The starting design is a 93-residue minibinder that rests its first and third helices against the ATP synthase F1 subunit delta from Flammeovirgaceae, covering a loop and the helices on either side.

Target sequence: MSAQSRVAVRYADALMSIAKEQNTLDAIRDNMEDIHDTISGSRELKTLLKSPIVPSEKKQNILDALFAEKVNPVVKNLLALLCDKDRTEVLDAIAVSYIEKYRNLNGIQKAIVVTAIELDEEMRADFVNKVKEISGKDKVELTSLVDSSIIGGYILTVDDREIDASISSKFRALRRELVA

Starting binder: DFDLFDDDDDDGDDFEAELSFLFRLAIRLSGGNNDDELKELYREIMRAYRRYRRRRKDDDDDDDDDEDERILRGLLNRLFDLIERFFRRQARQ

All structures and binding effects described here are computed, and none has been measured.

From binder helix 1, Phe15, Glu18 and Leu22 gather around the target's loop residue Ile53, joined by Leu4 from a binder loop. Further along, the binder's Leu25, Arg28 and Leu29 meet target Glu44. From helix 3, Phe80, Phe87 and Ala91 cover largely nonpolar target surface, while Asp81 and Glu84 form salt bridges with target Lys58. Each trial makes substitutions in the best design so far.

Q: What happens when binder Glu84 changes to Asp and Ala91 to Ser?

A: There is a large predicted loss, and the binder can no longer be placed with confidence. Glu84 pairs with target Lys58, hydrogen-bonds to Asn61 and touches Ile62, while Ala91 rests on target Leu66. Asp may be too short and Ser too polar, but their effects cannot be separated.

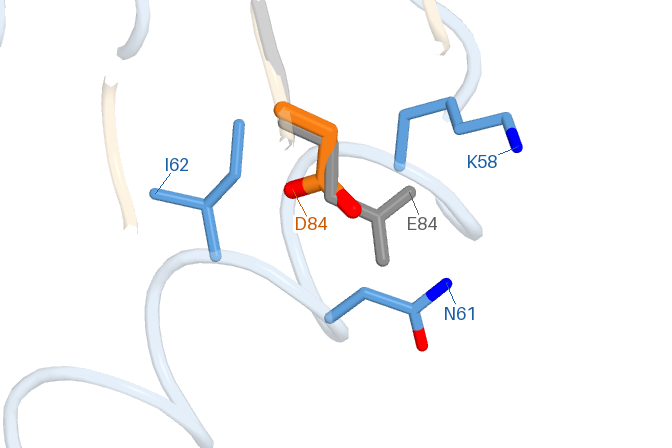
Glu84 to Asp, overlaid on the earlier pose, with the old side chain gray, the new one orange, and target Lys58, Asn61 and Ile62 blue. Only one of the repeated predictions is pictured each time, with dashes for its possible hydrogen bonds; only those that persist from model to model count as bonds in the text.

Q: How does the binder fare with Glu18 to Pro?

A: Predicted affinity falls sharply. Glu18 lies against target Pro52 and Ile53, whereas the variant has no reliable placement. Proline lacks a backbone hydrogen-bond donor and probably distorts helix 1.

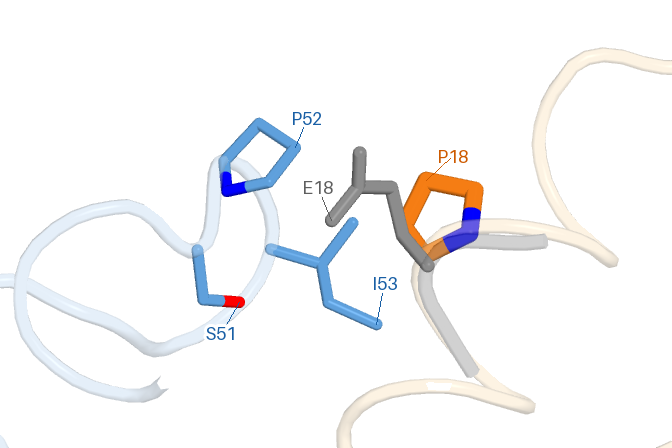
Glu18 to Pro beside target Ser51, Pro52 and Ile53.

Q: What about Glu84 to Gly together with Phe87 to Tyr?

A: The pair is computed to be highly unfavorable, and its binding geometry is uncertain. Gly removes the side chain that reaches target Lys58 and Asn61. Phe87 nestles among target Glu44, Leu45, Leu48 and Ile62, a mostly hydrophobic site where an added hydroxyl may be costly to bury. Either substitution could be responsible.

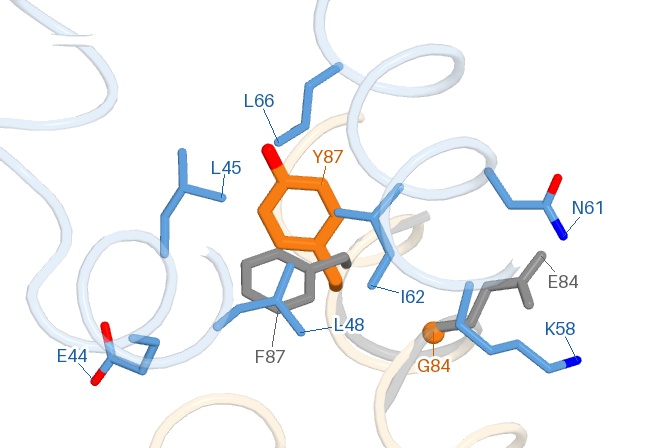
Phe87 to Tyr and Glu84 to Gly, overlaid on the earlier pose, with target Glu44, Leu45, Leu48, Lys58, Asn61 and Ile62.

Q: What follows from Leu4 to Ile and Leu25 to Trp?

A: This variant is far less likely to bind, by the model, and finds no convincing position. Leu4 touches target Ile53, and Leu25 fits against target Glu44, Thr47 and Leu48. The bulky Trp may crowd that helix, although the loop substitution could also contribute.

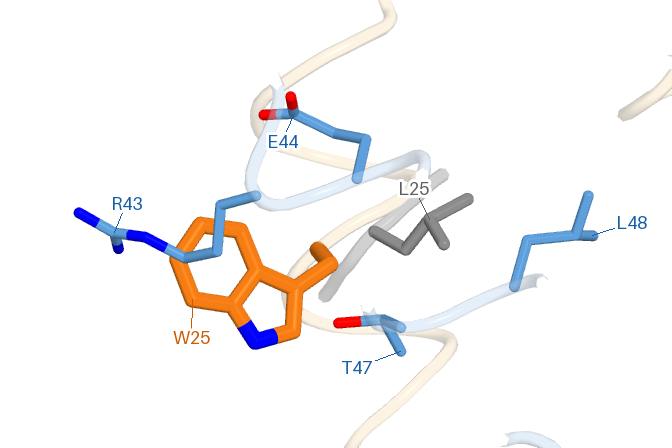
Leu25 to Trp, overlaid on the earlier pose, with target Arg43, Glu44, Thr47 and Leu48.

Q: What does Phe80 to Asp do in helix 3?

A: It is predicted to be severely damaging, leaving no dependable complex. The Phe80 ring covers target Val54, Pro55 and Lys58. A nearby lysine might seem to invite an acid, but a short, charged side chain probably cannot replace this nonpolar packing.

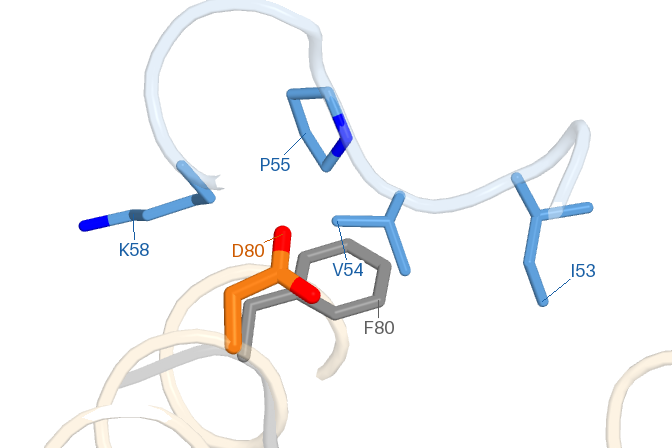
Phe80 to Asp, overlaid on the earlier pose, with target Ile53, Val54, Pro55 and Lys58.

Q: And Leu22 to Pro in helix 1?

A: The predicted loss is large, and where the binder sits becomes unclear. Leu22 makes hydrophobic contact with target Ile53 and Val54. Proline likely both shortens that reach and bends the helix.

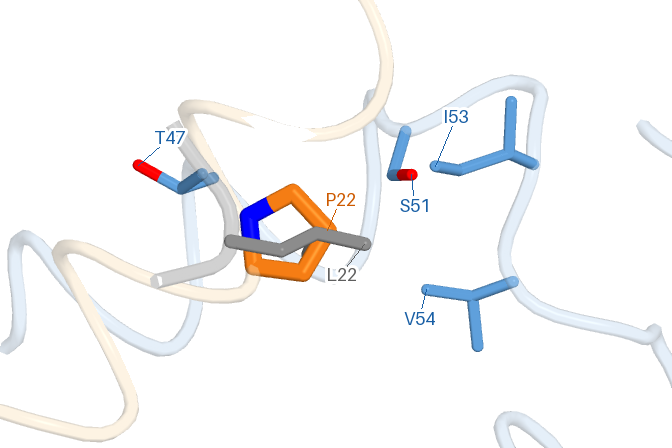
Leu22 to Pro, overlaid on the earlier pose, with target Thr47, Ser51, Ile53 and Val54.

Q: What is the effect of Glu84 to Met alone?

A: Predicted affinity falls steeply, with no trustworthy bound structure. Met is long and flexible but uncharged, so it cannot form the salt bridge to target Lys58 and is a poor partner for Asn61. Filling the space is apparently insufficient.

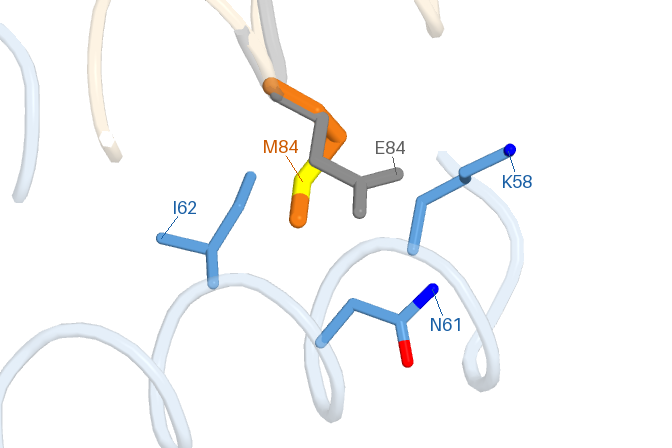
Glu84 to Met, overlaid on the earlier pose, with target Lys58, Asn61 and Ile62.

Q: How does Glu18 to Gln turn out?

A: It brings a predicted gain and is carried forward. Gln touches target Pro52 and Ile53 just as Glu does, so the contacts alone do not explain it. A neutral amide may suit this nonpolar loop better than a charge while, unlike proline, preserving the helix.

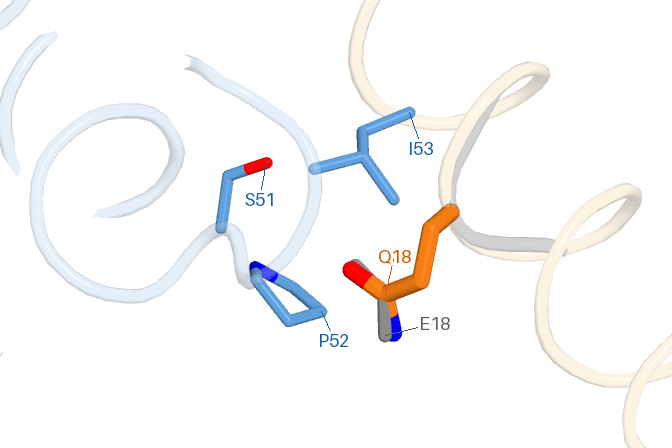
Glu18 to Gln beside target Ser51, Pro52 and Ile53.

Q: What comes of Leu25 to Val?

A: The substitution is computed to be favorable and joins Gln18 in the best design so far. Val keeps contact with target Glu44 and Thr47 but no longer reaches Leu48. A smaller side chain may let helix 1 settle more comfortably, consistent with the loss in the Trp-containing variant.

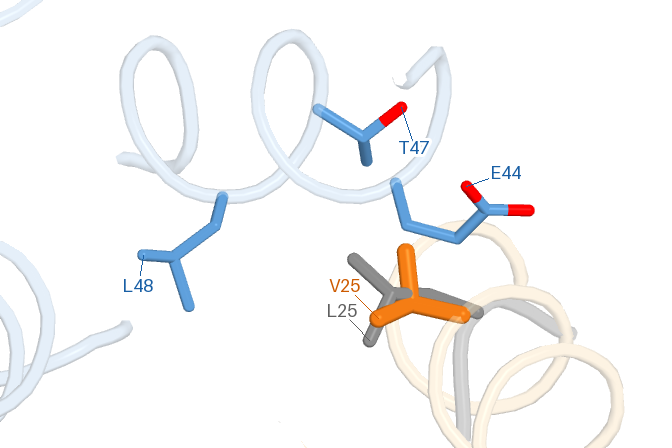
Leu25 to Val beside target Glu44, Thr47 and Leu48.

Q: What if Leu22 changes to Phe and Phe87 to Arg?

A: Together they are predicted to be very damaging, and the binder's placement is unresolved. Phe may be too large for the leucine's spot on target Ile53 and Val54, while Arg would bring charge toward target Leu45, Leu48 and Ile62. The trial isolates neither effect.

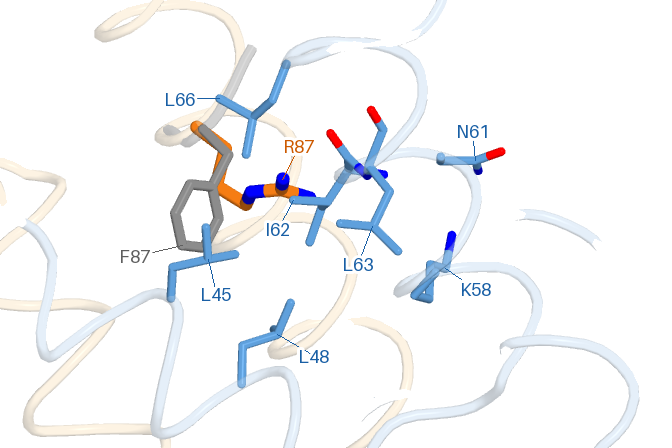
Phe87 to Arg, overlaid on the earlier pose, with target residues including Leu45, Leu48, Ile62 and Leu66.

Q: What do Asp1 to Ser and Phe21 to Ala produce?

A: Predicted affinity rises, and both are kept alongside Gln18 and Val25. Binder position 1, in a loop, has no lasting target contact before or after, and position 21 in helix 1 only grazes target Thr47 either way. The contacts offer no explanation, and neither substitution can take sole credit.

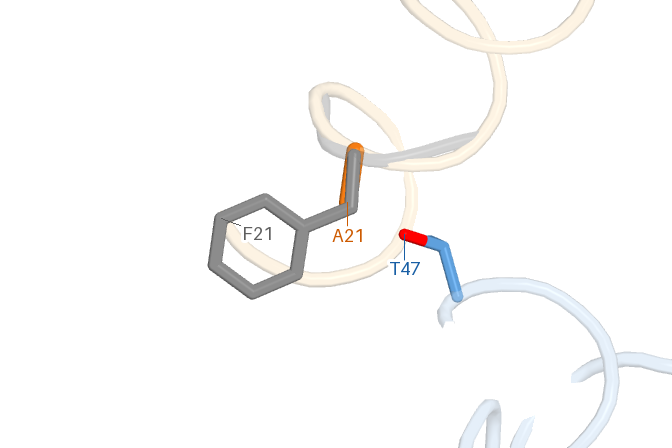
Phe21 to Ala beside target Thr47.

Q: How about Tyr49 to Phe in binder helix 2 and Asp68 to Ala in helix 3?

A: They are predicted to be tolerated, with no clear change, and are not adopted. Neither position engages the target steadily, before or after. Binder Phe2, which leans on target Pro52 and Ile53 in the best design so far, loses those contacts without evident cost.

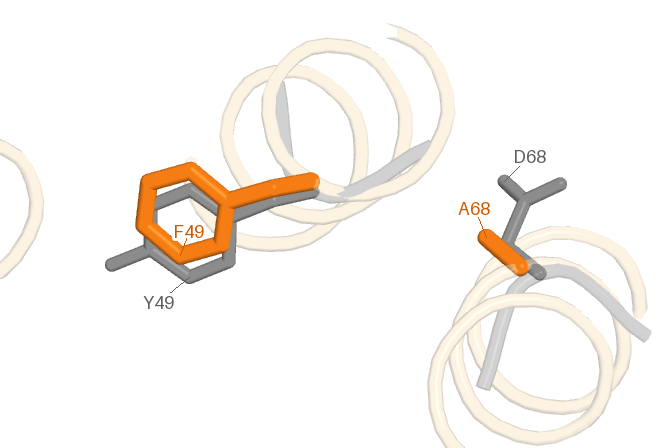
Tyr49 to Phe and Asp68 to Ala, with no target residue near enough to draw.

Q: What does Leu4 to Tyr do in the binder's opening loop?

A: Predicted affinity stays about level, so Leu4 remains. By this stage Leu4 has no steady target contact. Tyr reaches target Ile53, but binder Phe2 lets go of target Pro52 and Ile53, suggesting that one ring simply stands in for another.

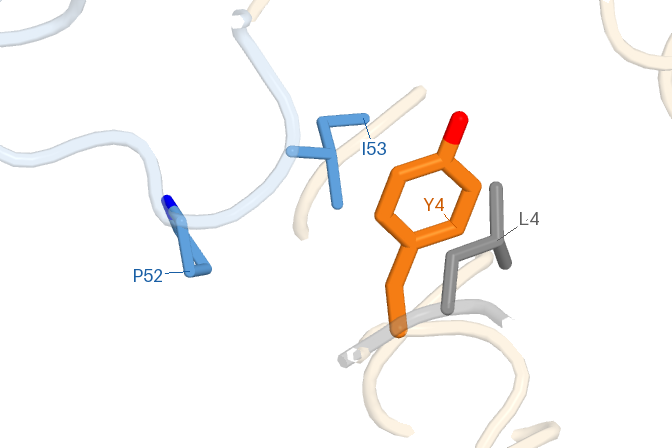
Leu4 to Tyr beside target Pro52 and Ile53.

Q: What results from Leu22 to Ser with Glu84 to Ser?

A: The design is much less likely to bind, by the model, and has no well-defined position on the target. Small, polar Ser probably replaces neither the leucine's packing against target Ile53 and Val54 nor the glutamate's reach to target Lys58 and Asn61. How the loss divides between them is unknown.

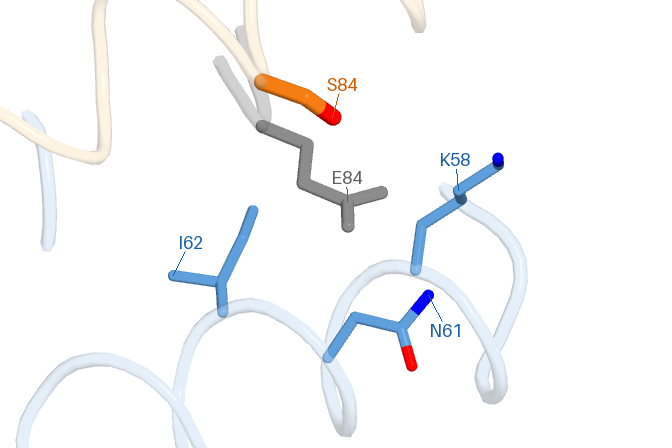
Glu84 to Ser, overlaid on the earlier pose, with target Lys58, Asn61 and Ile62.

Q: How does the design respond to Glu84 to Lys?

A: This is computed to be strongly unfavorable. Lys still lies against target Asn61 and Ile62, but the hydrogen bond to Asn61 and salt bridge to Lys58 vanish, and the like charges probably repel. Elsewhere, binder Phe87 gains target Leu66, while binder Phe2 leaves the target loop and Phe80 loses target Ile53.

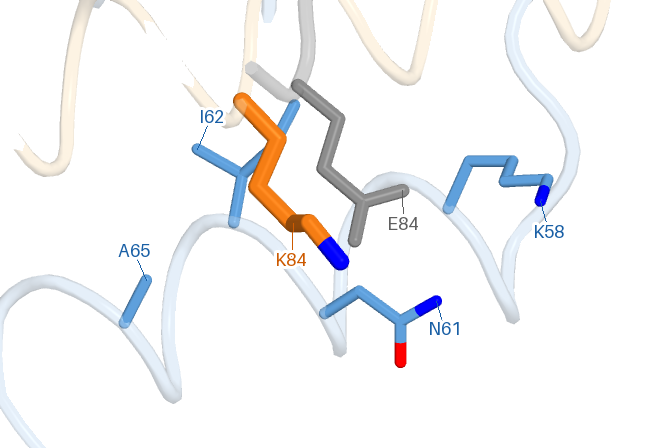
Glu84 to Lys beside target Lys58, Asn61, Ile62 and Ala65.

Q: What if Leu4 to Tyr is combined with Asp35 to Ala?

A: There is no clear predicted gain or loss, and neither is retained. Tyr4 now covers both target Pro52 and Ile53, and binder Phe2 again gives them up, apparently an even exchange. Position 35, in binder helix 2, makes no sustained target contact as Asp or Ala.

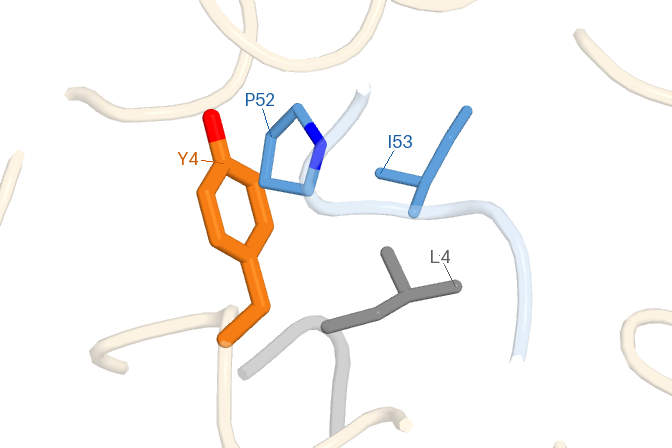
Leu4 to Tyr with target Pro52 and Ile53.

Q: What happens with Phe87 to Met?

A: Predicted affinity falls, so Phe87 stays. Met keeps target Leu45, Leu48 and Ile62 but misses Glu44. Binder Ile83 picks up target Leu48, while Ala91 parts from target Leu66 and Phe2 from the target loop. A flexible chain probably fills this site less well than a broad ring.

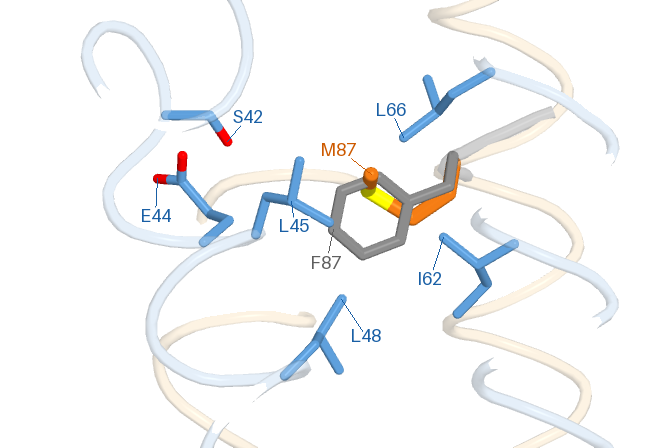
Phe87 to Met with target Ser42, Glu44, Leu45, Leu48, Ile62 and Leu66.

The best design overall carries Asp1 to Ser, Glu18 to Gln, Phe21 to Ala and Leu25 to Val. It shows a large predicted gain over the start, and its interface is modelled with confidence.

Final binder: SFDLFDDDDDDGDDFEAQLSALFRVAIRLSGGNNDDELKELYREIMRAYRRYRRRRKDDDDDDDDDEDERILRGLLNRLFDLIERFFRRQARQ

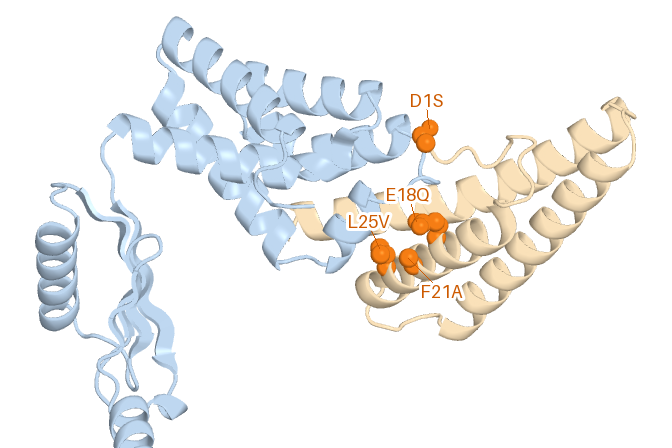
The final complex, with the target pale blue, the binder pale orange, and side chains that differ from the start as orange spheres.

Against this target, the predictions favor hydrophobic cover for the loop from Pro52 to Pro55, supplied by binder Phe15, Leu19, Leu22 and Phe80, with neutral Gln18 alongside. The binder's own loop can add a ring from position 2 or 4, though the two do not appear to add up. Position 87 does best with Phe against target Leu45, Leu48 and Ile62, and position 25 with compact Val. The polar anchor is Glu84, whose charge and length seem suited to target Lys58 and Asn61, with binder Asp81 sharing the lysine. Every variant replacing Glu84 shows a large predicted loss.

The predictions argue against proline at binder positions 18 and 22, an acid at 80, and a neutral or positive side chain at 84. Less certainly, because the evidence comes from paired substitutions, they also discourage great bulk at 25 and polar groups at 22 and 87.